Researcher: The target is a plasmid stabilization protein, or possibly one domain of it, from unclassified Elusimicrobiota.

Its sequence is: MSPSVRNIHNVQLAPGAVRDLDKIHEPDLSRLQPHILSFEHNPRPHGSLKLKAAIHRVRVGDWRILYAIDDKQQTVTSLRVLRRSERTYKGI

The starting minibinder has 89 residues: EVNIFRILYEFQEIKQNAKNPEDLLEKFIKFMKKYGKLLSEKKKEEIFGQSLRQIAQNLDEEDREWFFKKLTKEFPKDSDLYFKALFLQ

Here is the predicted structure of the unmutated complex.
């Protein structure tokens, strides 16, 4: 079985992440783009923190991407994109 | 510069709301025409290529063959997306 097939995940956005991203302006929006797209090949990048079960967090500058990994369905879903210190992770 | 997150989310909605493979094909062709002229060739390959793989994963063998056979006609011959669609049949 090819390792590349096992490591590829479908990148998805939850409605909350879309709403968060709509409020983010350049240059931060462009800075976040490669990190979210790269989840396809690297769902657990360096600096990613597992918060519970399938929920993870990674830092990008002043921003934190909260996301879920489902290895069985091969999906990575960005749940929220929040500014540092803005809130605790309520609603996970 | 175009907001790629809106493009990605619109594709998610197309996948969720398509009623059958024919409806999916129609909506996906419109989606590519809407955003293709706004994207560089490299971004088209990245975003639409990701979309093609996701579609293939959700179709059975007969529907996939039909879908990608129809879809290859929408790409320039010998483009990366053309070959990817042939591969996914």
């Amino acid at each position: 079985m090819s390792p590349s097939v096992r490591n590829i995940h479908n990148v998805q956005l939850a409605p909350g992440a879309v709403r968060d991203l709509d409020k983010i302006h350049e240059p931060d929006l462009s800075r976040l783009q490669p990190h979210i797209l790269s989840f396809e090949h690297n769902p657990r990048p360096h600096g990613s923190l597992k918060l519970k079960a399938a929920i993870h967090r990674v830092r990008v500058g002043d921003w934190r991407i909260l996301y879920a990994i489902d290895d069985k369905q091969q999906t990575v879903t960005s749940l929220r994109v929040l500014r540092r210190s803005e809130r605790t992770y309520k609603g996970i | 510069e175009v907001n790629i997150f809106r493009i990605l989310y619109e594709f998610q909605e197309i996948k969720q709301n398509a009623k059958n493979p024919e409806d999916l094909l129609e909506k996906f062709i419109k989606f590519m025409k809407k955003y293709g002229k706004l994207l560089s060739e490299k971004k088209k390959e990245e975003i639409f290529g990701q979309s093609l793989r996701q579609i293939a994963q959700n179709l059975d063998e007969e529907d996939r063959e039909w879908f990608f056979k129809k879809l290859t006609k929408e790409f320039p011959k010998d483009s990366d997306l053309y070959f990817k669609a042939l591969f996914l049949q």

Where does it sit?

Modeller: Its first and third helices lie against the target's helical surface around Leu21, Leu29, Gln33, Leu37 and Glu40, and a neighbouring strand running from Asn10 to Leu13. All structures and binding changes here come from computational prediction, with nothing measured in the lab. I'll label target residues as such; the others belong to the binder.

Researcher: What happens with I4Q+Q54D?

Modeller: Predicted binding is reduced, so the starting design remains the current lead. Ile4 lies against target Gln33 and Leu37, and Gln54 against target Asn10, but the variant cannot be placed reliably. Either lost hydrophobic surface or the new charge could be responsible.

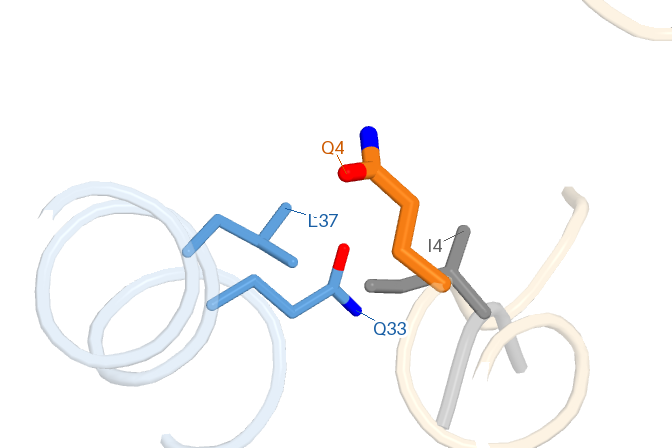
I4Q beside target Gln33 and Leu37, with the old side chain gray, the new one orange and target residues blue. In every panel, a dashed line is a polar contact in that particular model; the description keeps to bonds found in a majority of the models.

Researcher: And Q12L, in the first helix?

Modeller: Predicted affinity falls, and the binding position becomes uncertain. Gln12 touches target Gln12 and Leu13 and hydrogen-bonds to the latter's backbone. Leucine's side chain cannot make that bond, which may explain the loss.

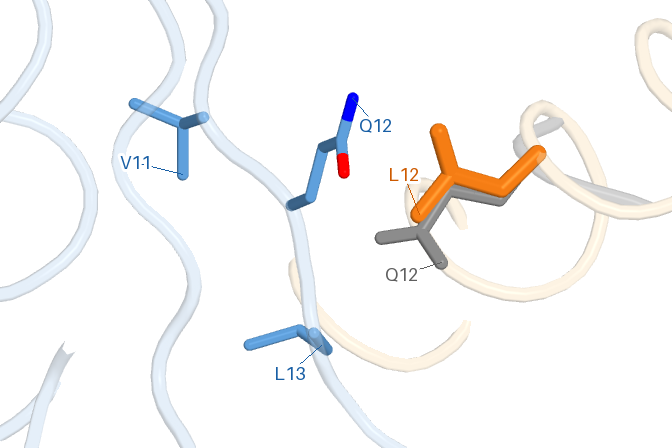
Q12L laid onto the earlier pose, near target Val11, Gln12 and Leu13.

Researcher: What about R53K, in the third helix?

Modeller: It is predicted to be harmful. Arg53 forms a salt bridge with target Glu40, hydrogen-bonds to target Asn10 and rests on target Ile8. Lysine keeps the charge but yields no dependable arrangement, suggesting that arginine's reach and broad guanidinium group matter too.

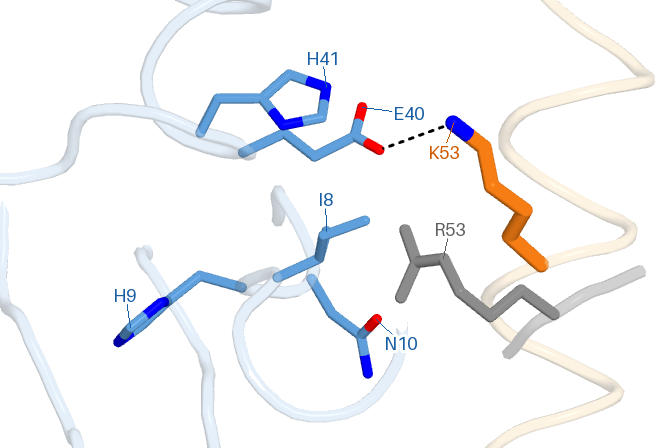
R53K near target Ile8, Asn10 and Glu40.

Researcher: How does Q54Y fare?

Modeller: Predicted binding is essentially unchanged, and Gln54 stays. Tyrosine rests on target Asn10 as glutamine does. Hydrogen bonds to target Asp22 and Gln33 appear elsewhere while those to target Asn10 disappear, possibly an even trade.

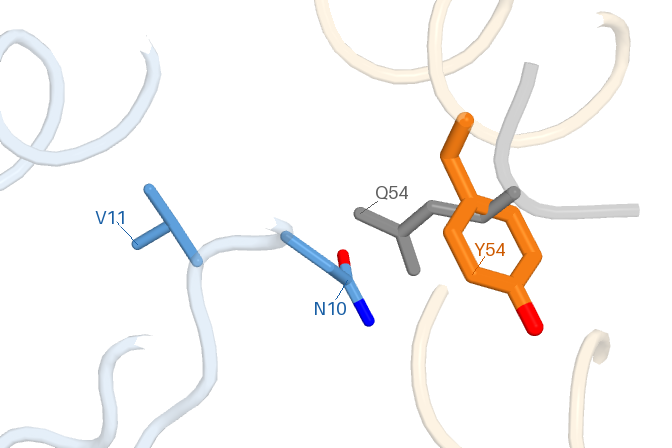
Q54Y beside target Asn10 and Val11.

Researcher: And I4M?

Modeller: This is expected to be a weaker binder, with no trustworthy placement on the target. Methionine is still hydrophobic, so isoleucine's compact, branched shape may be what suits the spot beside target Gln33.

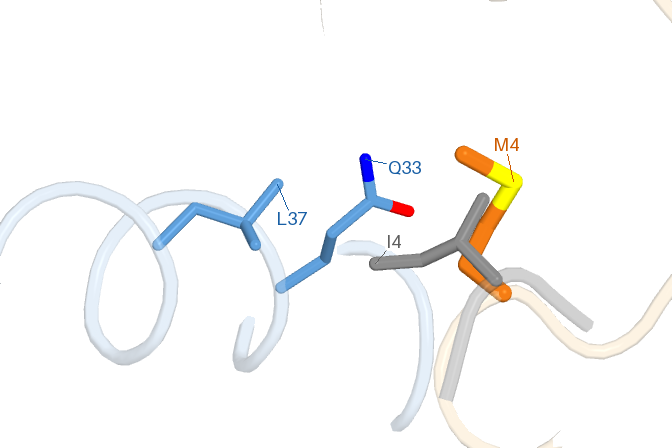
I4M next to target Gln33 and Leu37.

Researcher: What does Q57K do?

Modeller: The modelled interface improves, making this the current lead. Gln57 hydrogen-bonds to target Asn10, whereas lysine lies along target Ile8 and Gln74 and bonds to the latter, probably helped by its longer reach. The binder also shifts: Arg6 meets target Val18 and Tyr9 meets target Leu13, although Ile4 and Arg53 give up some contact.

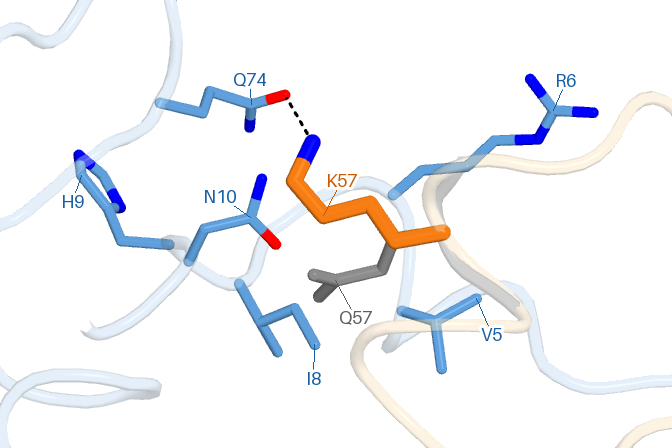
Q57K with the old binder laid onto the new pose, near target Ile8, Asn10 and Gln74.

Researcher: What comes of Q16D+E65K?

Modeller: Predicted affinity rises sharply, and both replacements join the current lead. Neither position, in the first and fourth helices, touches the target consistently before or after. Elsewhere, Gln50 settles against target Val11, Gln54 bonds to that residue's backbone, and Arg53 regains target Ile8. The effect seems indirect, and neither replacement can be credited alone.

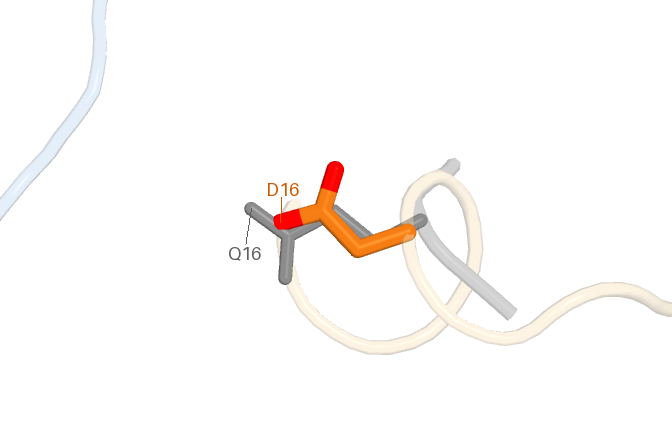
Q16D, with no target residue close enough to be drawn.

Researcher: How about E46Y, in the third helix?

Modeller: The modelled interface deteriorates badly. Glu46 touches target Leu37; tyrosine keeps that contact, bonds to the same residue's backbone and reaches target Glu40. However, Asn3, Phe5 and Leu8 lose contact with target Leu29, Leu32 and Leu37, respectively. The ring may gain its foothold at the first helix's expense.

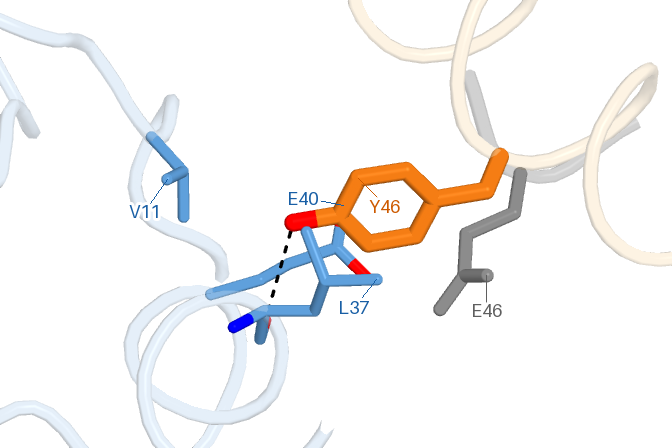
E46Y with the old binder laid onto the new pose, near target Leu37 and Glu40.

Researcher: And F87L, in the fifth helix?

Modeller: Predicted binding is reduced. Phe87 rests on target Ser4, while the smaller leucine only grazes target Ser2. The contacts gained with Q16D+E65K also vanish, so this peripheral ring may help seat the third helix.

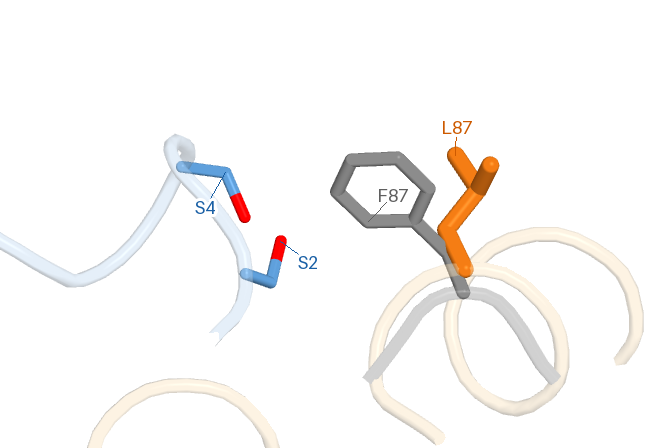
F87L near target Ser2 and Ser4.

Researcher: What is the result of R53D?

Modeller: Predicted affinity falls steeply. Arg53 lies against target Val5 and Ile8 and pairs with target Glu40. Aspartate gives up those contacts and puts a negative charge near that glutamate, where repulsion is likely. Together with the lysine result, this points to a need for both charge and shape.

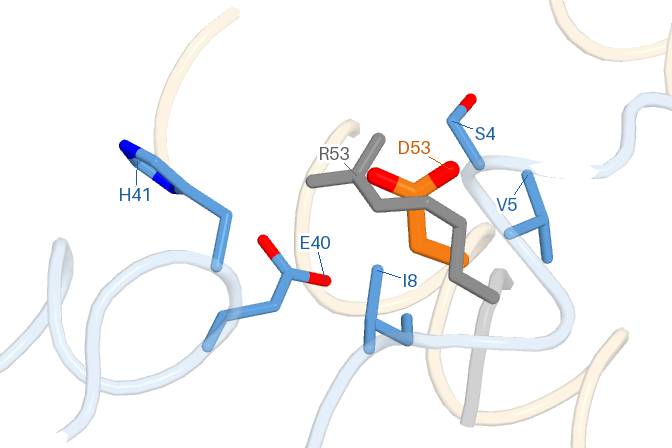
R53D near target Val5, Ile8 and Glu40.

Researcher: What about Q50K+N58H, both in the third helix?

Modeller: The pair is predicted to be very harmful. Gln50 touches target Val11 and hydrogen-bonds to target Glu40 and the backbone of target Leu37. Lysine gains a salt bridge with that glutamate but leaves the valine, while His58 loses Asn58's faint contact with target Asn10. The blame cannot be divided, but the new salt bridge does not rescue the pair.

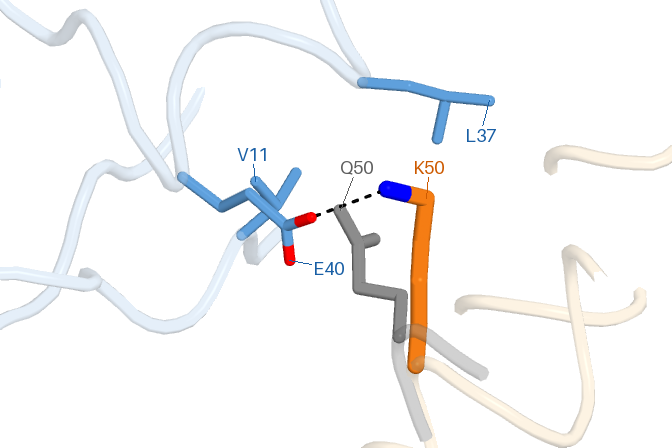
Q50K beside target Val11, Leu37 and Glu40.

Researcher: And Q50F?

Modeller: It is predicted to be helpful and enters the current lead. Phenylalanine gives up glutamine's hydrogen bonds and lies across target Val11, Leu37 and Glu40, suggesting that this largely hydrophobic patch prefers nonpolar cover. Elsewhere, a few contacts are lost, but Lys15 and Asp16 now bond to target Gln12, and Asn3 to the backbone of target Leu21.

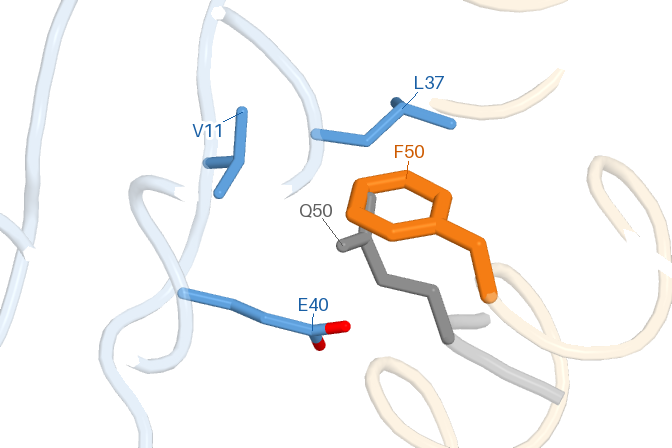
Q50F beside target Val11, Leu37 and Glu40.

Researcher: What does L8R do in the first helix?

Modeller: The modelled interface deteriorates. Arginine keeps leucine's contact with target Leu37 and adds a hydrogen bond to target Gln33. But Lys43 and Glu46 lose their bonds to that glutamine, and Phe5 leaves target Leu32. The newcomer may displace better partners.

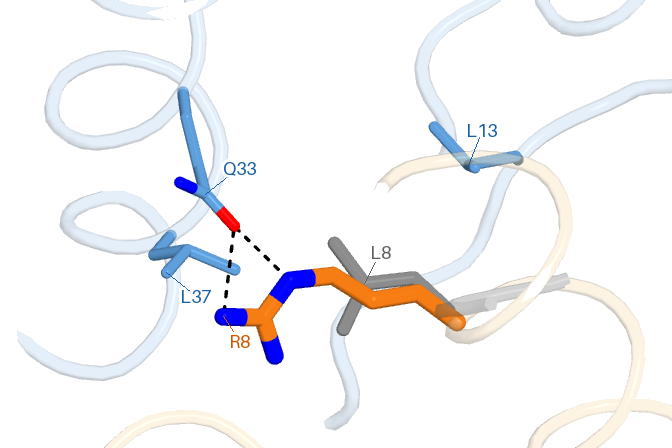
L8R near target Leu13, Gln33 and Leu37.

Researcher: How does F5L+A56L turn out?

Modeller: It is expected to be a much weaker binder. Phe5 fills a pocket formed by target Leu13, Leu21, Leu29, Leu32, Gln33 and Ile36; leucine reaches only target Leu21, Leu29 and Gln33. In the third helix, Ala56 sits against target Val5, which Leu56 hardly meets. An underfilled pocket is a plausible cause, though either replacement could contribute.

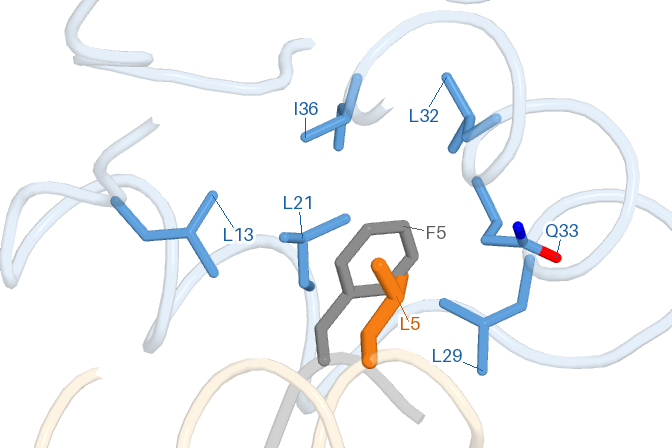
F5L among target Leu13, Leu21, Leu29, Leu32, Gln33 and Ile36.

Researcher: And N3H+R6V?

Modeller: Predicted affinity falls. In the opening loop, histidine preserves asparagine's contacts with target Leu21 and Leu29. Valine, however, loses Arg6's salt bridge with target Asp22 and its contact with target Val18. That looks the likelier cause, although this step cannot separate the replacements.

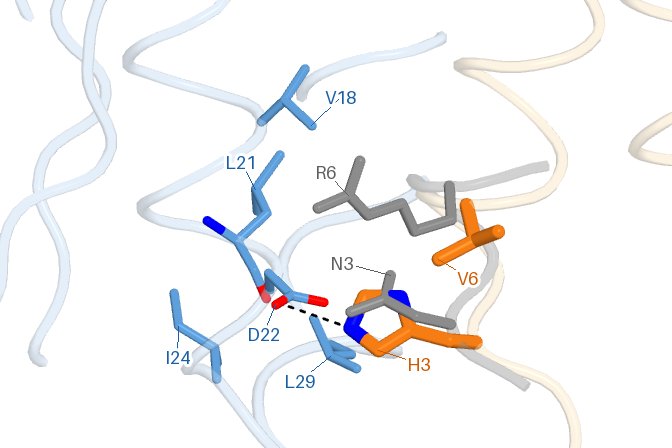
N3H+R6V near target Val18, Leu21, Asp22 and Leu29.

Researcher: What happens with I47T, in the third helix?

Modeller: It is predicted to be harmless but brings no gain, so Ile47 stays. Isoleucine merely brushes target Gln33 and Leu37, and threonine only the former. There is probably little to lose at this fringe position.

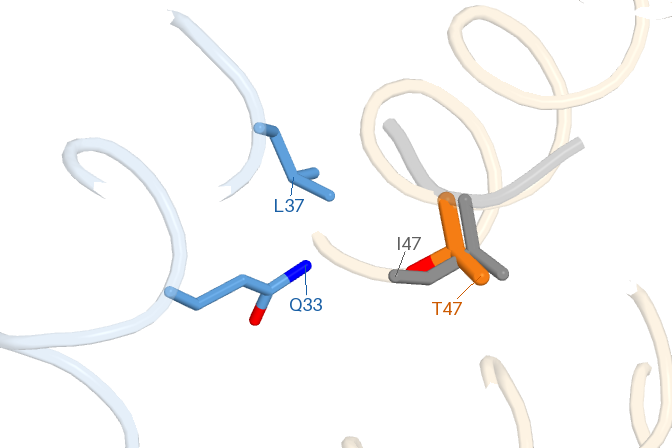
I47T near target Gln33 and Leu37.

Researcher: How about E46R+K57R?

Modeller: Predicted binding is reduced. Arg46 touches target Leu37 but lacks Glu46's hydrogen bond to target Gln33, and Lys43's bond there goes too. Arg57 gains bonds to target Arg6 and Asn10 but loses lysine's link to target Gln74. Either trade could be the costly one.

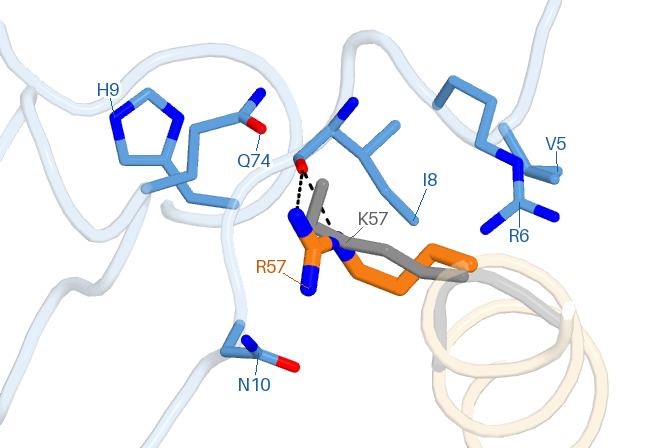
K57R near target Arg6, Ile8, Asn10 and Gln74.

Researcher: And F5Y+Y9F?

Modeller: The modelled interface deteriorates. Tyr5 adds hydrogen bonds to the backbone of target Leu29 and Gln33 but loses target Leu32, while Phe9 touches target Val18 just as Tyr9 does. The hydrophobic pocket may accommodate a hydroxyl poorly, though removing the one at position 9 could also matter.

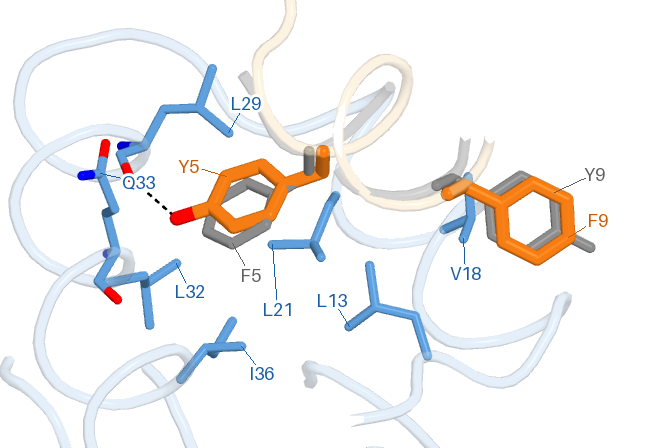
F5Y+Y9F near target Val18, Leu29, Leu32 and Gln33.

Researcher: What does I4V do?

Modeller: Predicted binding is about the same, and Ile4 is kept. Valine touches target Gln33 just as isoleucine does. Both branch close to the backbone, unlike methionine and glutamine, which fits a preference for that shape, although those replacements were made in the starting design.

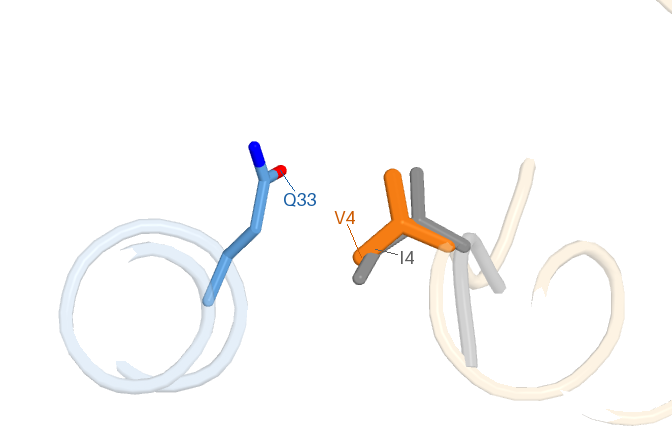
I4V beside target Gln33.

Researcher: Which design comes out best overall?

Modeller: The one carrying Q16D+Q50F+Q57K+E65K. It is expected to be a much stronger binder than the start, and its interface is modelled with confidence.

Its sequence is: EVNIFRILYEFQEIKDNAKNPEDLLEKFIKFMKKYGKLLSEKKKEEIFGFSLRQIAKNLDEEDRKWFFKKLTKEFPKDSDLYFKALFLQ

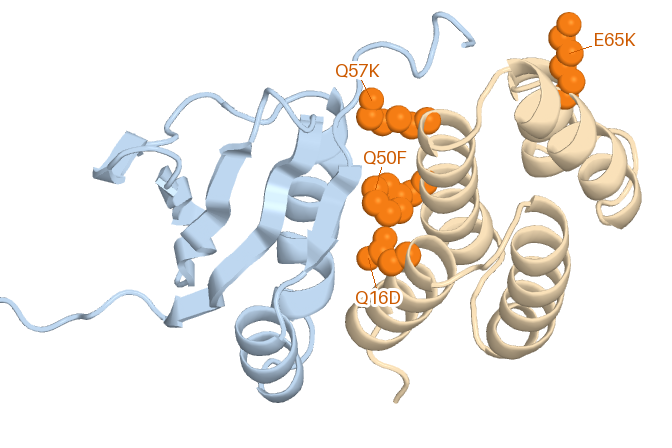
The whole final complex, with the target pale blue, the binder pale orange and side chains that differ from the start as orange spheres.

Researcher: So what does this target want from a binder?

Modeller: The predictions favor nonpolar rings on its hydrophobic patches: Phe5 in the pocket around target Leu21, Leu29 and Ile36, and Phe50 across target Val11 and Leu37. Nearby, they favor a compact, branched residue at position 4 and leucine at 8, with Phe87 at the periphery.

Around these, they favor well-fitted polar side chains: Arg53 facing target Glu40, Gln12 bonding to the backbone of target Leu13, Lys57 reaching target Gln74, and probably Arg6 facing target Asp22. Asp16 and Lys65 are favored as a pair, while positions 47 and 54 tolerate some change.

They argue against a negative charge at 53, a bulky ring at 46 and, less certainly, shrinking Phe5 or making it polar. Extra hydrogen bonds or salt bridges are no guarantee of better predicted binding, especially when existing contacts are lost in the exchange.